Target, an FCP1 homology domain-containing protein from candidate division MSBL1 (possibly a single domain of it): MEKSKMAEEGKTESSPSLGDEKFEKNLKVGLDVDGVLCEREVTRTPEECVGVERSRVPVPSHEHEIYIVSSRTKDMGEETRVWLAENGVEYEKLILLEEDSFEGLSEGEIEEKQASFKASAVSELDLDVYVEDQPNVRDHLREHCPDCIVLSPSEAQKAWRFSGYEAD

Starting design, an 82-residue minibinder: RRLAAFLAGFPEEDREDAREVIRLFNRFAERLKEEDDGPDFEALAAFVQVQRYLRRRLGGDPELKKRLLRIVNKLAELLFAQ

The predicted pose of the binder on its target:
Amino acid sequence: MEKSKMAEEGKTESSPSLGDEKFEKNLKVGLDVDGVLCEREVTRTPEECVGVERSRVPVPSHEHEIYIVSSRTKDMGEETRVWLAENGVEYEKLILLEEDSFEGLSEGEIEEKQASFKASAVSELDLDVYVEDQPNVRDHLREHCPDCIVLSPSEAQKAWRFSGYEAD
Amino acid sequence: RRLAAFLAGFPEEDREDAREVIRLFNRFAERLKEEDDGPDFEALAAFVQVQRYLRRRLGGDPELKKRLLRIVNKLAELLFAQ
């Protein structure tokens, strides 16, 4: 193993120590809807968006940037926004799958589009944290988006507890 | 110390890197506790601060950066799966 000798001199401009480094406490948090915010795990039509039960996964406080990242298609956008508002969910933006509807797509085509979509959304939004209910999707995101901490819904509930979270 | 219990679960070749990540986590976690009204999700916030630090410091070594960031993710998974 070779080492550069340059690293041992250059003390003319010292990097700030960890204790002096400015850091932002606000997190960029991505939350799925199906299986995360609501109890319904699979939603394919606008009618299926209505009246769904809110899960117990908490939404972080408004000091953080909250993005709702949903694999629902565009034809479900209005019903999804209404449901979020009815359940008091505050967020910066709702991101939907770029498909108009699931009509005419095979199950394999849907799965491929949804997996590609989630990785793209996490990367493009530069999310710090993302909550995902499907184990295979979490594994995929952890491999391809190492900049993002990926949590299951139950892990998110535990993570919120560790912080001493308080609602005002 | 809390994360140190997970070191035995890492492959031997990753343990020194995992110790480095844990050291960074502990320093950020301590700084977060010193704040008057620390952020929500203290442990999670500390992991995020480690990731942001590594992104800033390791821009010239993308493979080391990716390796350490994966270790951060694994430690977070282990902690919150309890």

The site centres on a nonpolar patch formed by the target's strand residues L27, V129, I149 and L151, together with W160. On one side runs a loop carrying L18, F23 and K25, and nearby lie the acidic D126, D128 and D147. The binder lays helix 3 across the patch, helix 2 against the loop, and helix 4 along target residues from R142 to F162. All structures here, and all gains, losses and ties, are computed estimates rather than measurements. Each mutant is built on, and compared with, the best design so far, called the incumbent.

The first mutant is P39I/R57V. The binder's P39, in the loop before helix 3, rests against target K25, while R57 in helix 3 only grazes target E21. The pair comes out far behind in the prediction, and no reliable binding pose emerges. Proline may hold the loop in a useful shape, and valine is a poorer helix former than arginine, but the two effects cannot be separated.

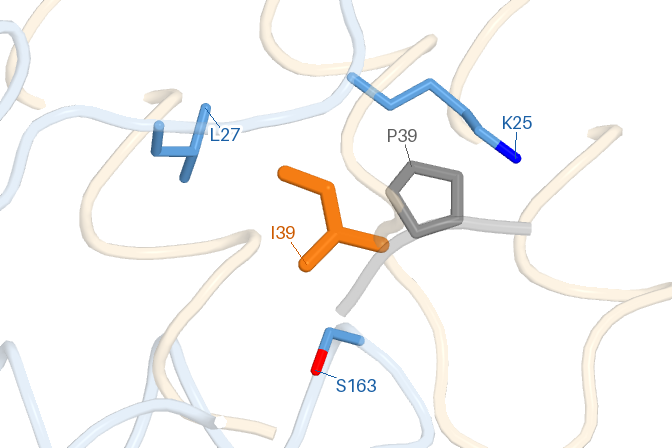
P39I, with the mutant overlaid on the earlier pose, near target K25, L27 and S163; the old side chain is gray, the new one orange and target residues blue. Each close-up shows one of several predicted models, with close polar atoms joined by dashes; a bond that most other predictions lack is treated as absent in the text.

Q49R changes a helix 3 glutamine that lies against target F23 and hydrogen-bonds to the backbone of target E24. By the score it is greatly inferior, and the model cannot place the binder with confidence. Arginine can also donate hydrogen bonds, but it probably overshoots this backbone group, and it may bring positive charge too near target K25.

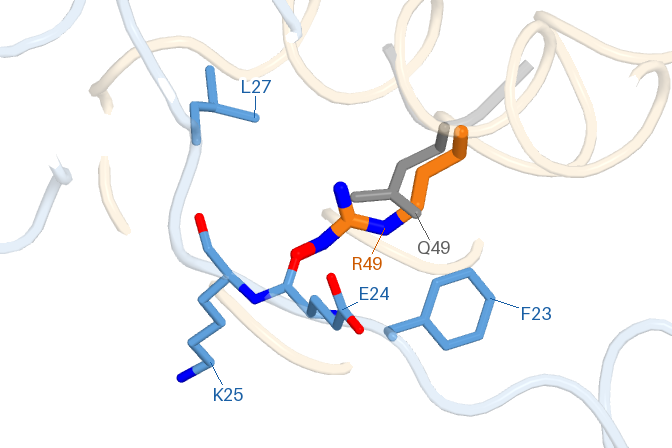
Q49R beside target F23, E24, K25 and L27.

Y53F removes the hydroxyl from a helix 3 tyrosine that touches target L18. This mutant falls far behind in the prediction. The ring still meets L18, and binder E35 now packs against target K25, but binder P39, D40 and F41 lose their contacts with target K25, S61 and P60, respectively. The local contacts do not explain so large a drop.

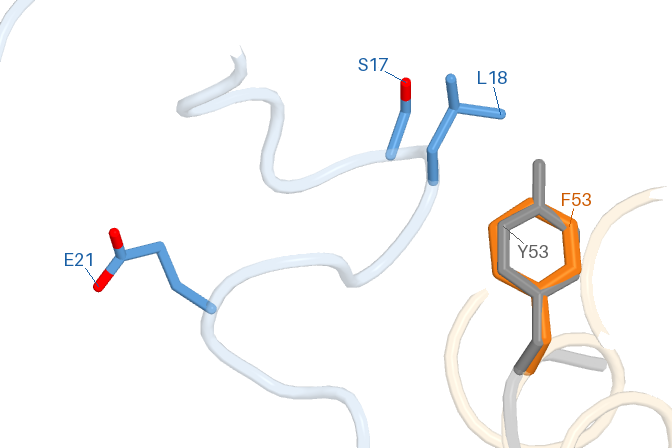
Y53F with target S17, L18 and E21.

L44V/V48R alters the face of helix 3 that covers the patch. L44 nestles among target V129, I149, L151 and W160, and V48 touches target L27 and D128. The result is far inferior by the score, with no dependable pose. Valine may be too short to fill the leucine's place, and arginine may be too bulky and polar at 48, even with an aspartate nearby. Either could be responsible.

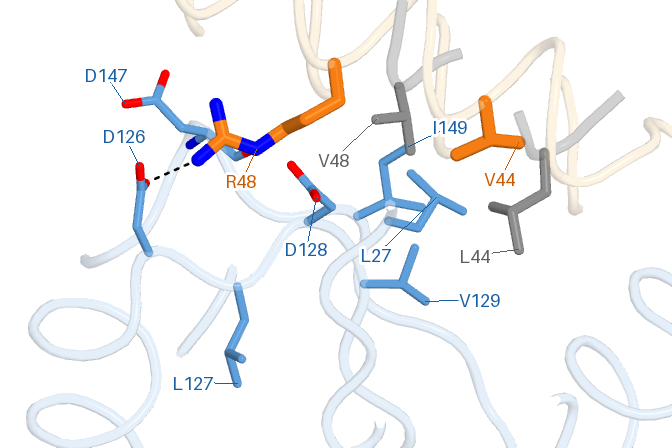
L44V/V48R among target L27, D126, D128, V129 and I149.

V48S changes that same valine alone, at its contact with target L27 and D128. The prediction puts it far behind, again without a trustworthy pose. Serine is small, so crowding is an unlikely cause. Taken with the arginine mutant, this suggests that position 48 needs a nonpolar surface against L27.

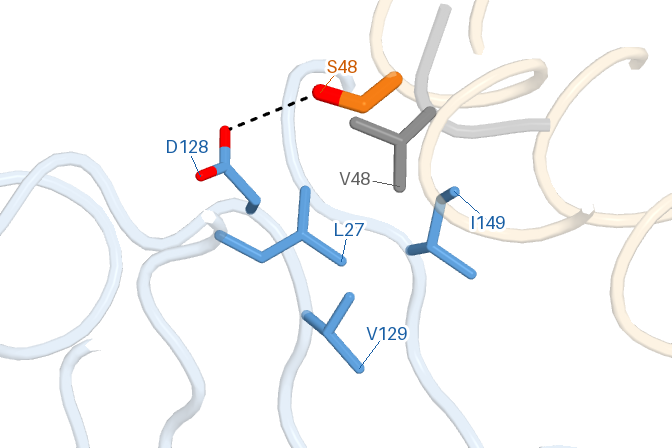
V48S with target L27, D128, V129 and I149.

F80V/A81S lies at the end of helix 4. F80 spans target E155, A159 and F162, and the backbone of A81 hydrogen-bonds to target K158. The mutant is inferior by the score. V80 reaches only E155, and S81 bonds to E155 in place of K158; among other changes, binder L44 loses target L151. The new polar contact probably cannot repay the lost aromatic packing, though neither mutation is tested alone.

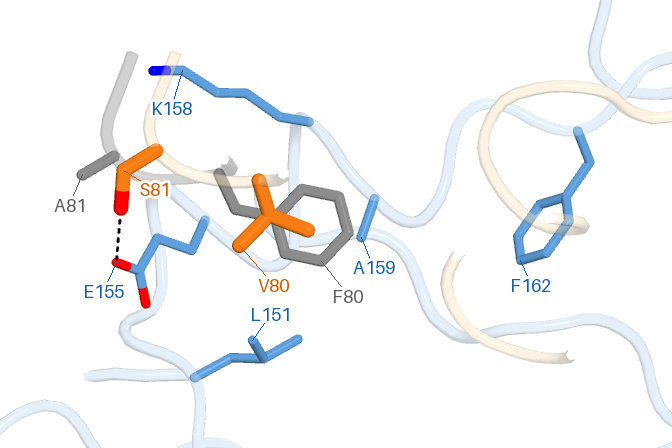
F80V/A81S facing target L151, E155, K158, A159 and F162.

A43P replaces an alanine at the start of helix 3 that just brushes target F162. It comes out ahead in the prediction and becomes the incumbent. P43 packs against F162, and binder E42 gains a hydrogen bond to target H64. Proline suits the first turn of a helix, where its missing amide hydrogen costs little, and its ring makes a good partner for an aromatic face. Binder P39, D40 and F41 let go of target K25, S61 and L27, respectively, so those contacts appear dispensable.

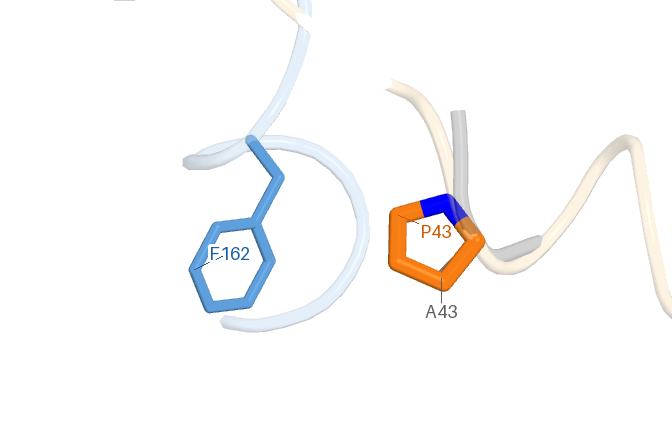
A43P next to target F162.

In E42R/R56P, the binder's loop glutamate hydrogen-bonds to target H64 and W160 and touches S163, while R56 in helix 3 has no persistent partner in this model. The mutant is level with the incumbent by the score and is not kept. The pose shifts, R42 only skims target S163 and G164, and P56 makes no lasting contact. New contacts from binder L44 to target A159 and from binder R70 to the backbone of target E143 may offset the losses.

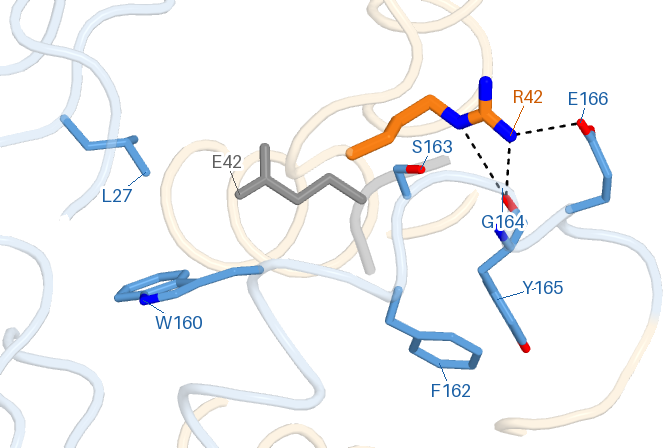
E42R near target W160, F162, S163 and G164.

L24F/F80W enlarges two binder side chains. L24 in helix 2 has no stable target contact, and F80 sits on target E155 and A159. This pair lands far behind in the prediction. F24 reaches target P16, and W80 adds target L151 and K158, but the pose moves. Binder L44 loses L151, and binder N73 exchanges its hydrogen bond to the backbone of target V150 for one to P146. Either larger ring may be levering the binder away from a better fit.

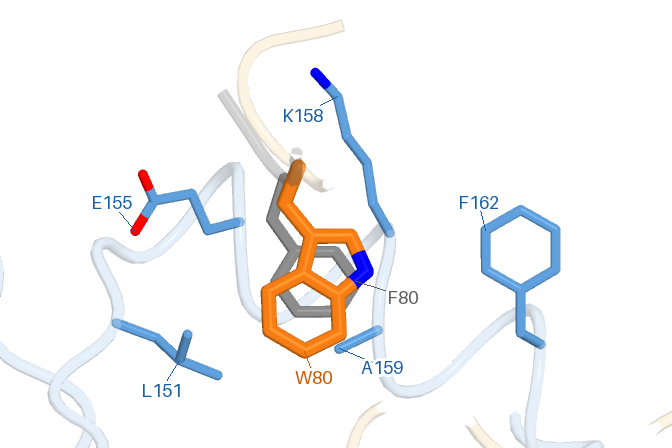
F80W against target L151, E155, K158, A159 and F162.

L32M/D40N changes a helix 2 leucine that touches target F23 and K25, and a loop aspartate that lies loosely beside the target stretch from F162 to E166. The prediction is a tie, and the incumbent stays. M32 keeps only F23, N40 has no regular partner, and binder Y53 picks up target E21. Methionine probably preserves enough nonpolar contact, and the charge at 40 seems to matter little.

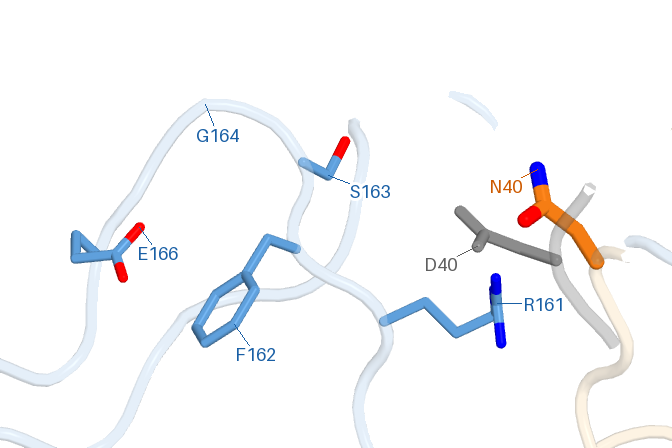
D40N near target R161, F162, S163, G164 and E166.

D36Y replaces a helix 2 aspartate that forms a salt bridge with target K25. The score is essentially unchanged, so the mutation is dropped. Y36 finds no lasting contact. The bridge is probably exposed enough that water makes up for its loss.

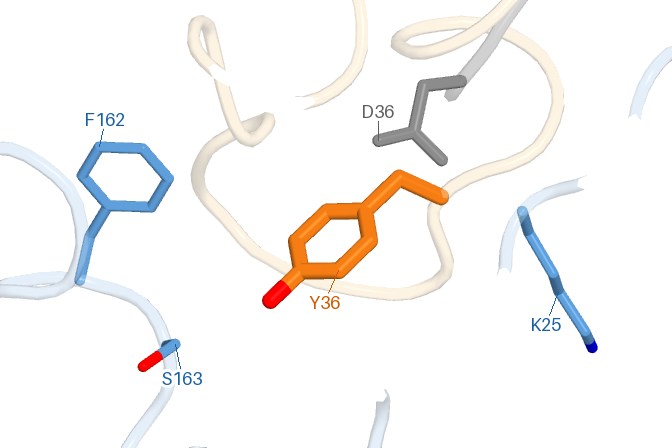
D36Y with target K25, F162 and S163.

N73Y/E77Q alters helix 4. N73 touches target R142 and hydrogen-bonds to the backbone of target C148 and V150, while E77 sits near the like charge of target E155. The mutant is much inferior by the score and yields no credible pose. Glutamine should ease the repulsion, so suspicion falls on tyrosine, which cannot mimic a compact amide bonding along a strand edge. No single mutant confirms this.

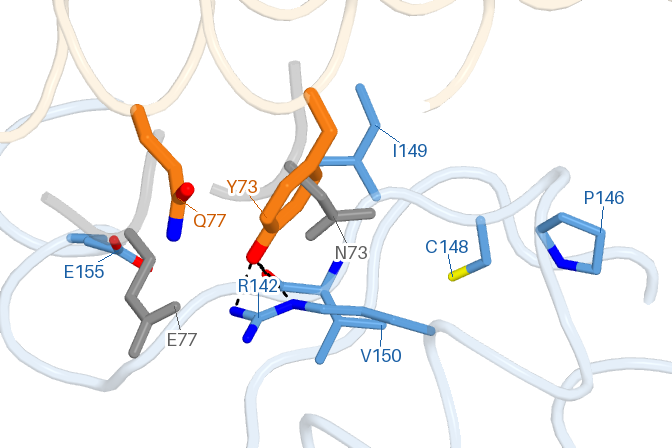
N73Y/E77Q beside target R142, C148, V150 and E155.

Q51Y changes a helix 3 glutamine that hydrogen-bonds to the backbone of target P146 and lies against target D147 and I149. It trails far behind in the prediction, and its placement on the target is uncertain. A rigid ring probably neither fits this space nor presents a donor where the amide did.

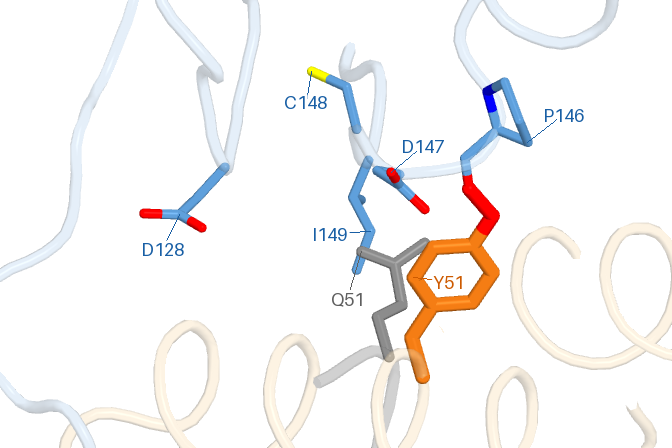
Q51Y with target D128, P146, D147, C148 and I149.

L68R/R70K changes two helix 4 residues, neither of which holds a consistent target contact in the incumbent. The mutant is superior by the score, and both mutations are carried forward. K70 packs against target E143 and forms a salt bridge with it, while R68 stays clear of the target. The bridge is the visible explanation, although R68 could help indirectly. Binder E42 loses its bond to target H64, which again looks optional.

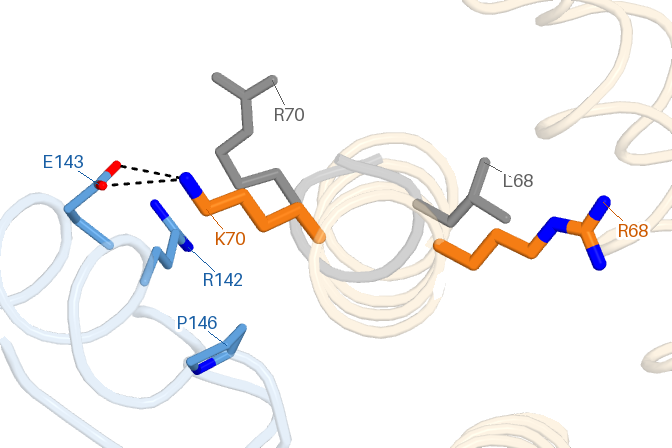
L68R/R70K with target R142, E143 and P146.

E20A/F28Y involves two helix 2 residues that have no settled target partner in the incumbent. It comes out even in the prediction and is not adopted. A20 remains out of contact and Y28 only brushes target E21, consistent with both lying outside the main interface.

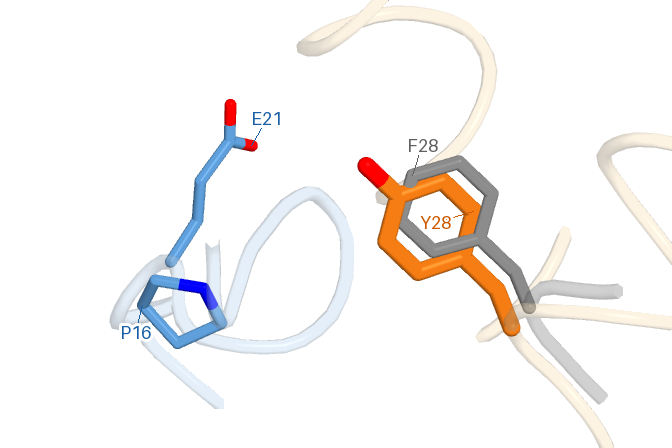
F28Y near target P16 and E21.

The best design overall is A43P/L68R/R70K, which is superior to the start by the score and has a confidently predicted interface: RRLAAFLAGFPEEDREDAREVIRLFNRFAERLKEEDDGPDFEPLAAFVQVQRYLRRRLGGDPELKKRRLKIVNKLAELLFAQ

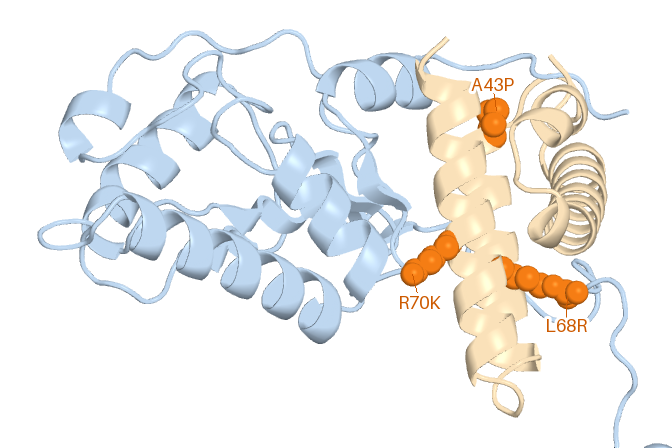
The final complex, with the target in pale blue, the binder in pale orange and the side chains that differ from the start as orange spheres.

For this target, the predictions favor a helix that lays nonpolar side chains on the central patch, with leucine at binder position 44 and valine at 48. Around these they favor amides that bond to the target's backbone: Q49 to target E24, Q51 to target P146, and N73 to target C148 and V150. Binder R52 and R55 pair with the target's aspartates, though neither was varied. At the rim, the preferred residues are proline at 43 against target F162, phenylalanine at 80, and lysine at 70 facing target E143, the last gained together with R68. Tyrosine is best kept at 53, for reasons the contacts leave unclear.

The predictions argue against polar residues at 48 and against bulkier replacements for the amides. Mutants that change P39, shorten L44 or resize F80 also fare poorly, though each carries a second mutation. Binder positions 20, 28, 32, 36, 40, 42 and 56 tolerate the substitutions tried, without a gain in predicted binding.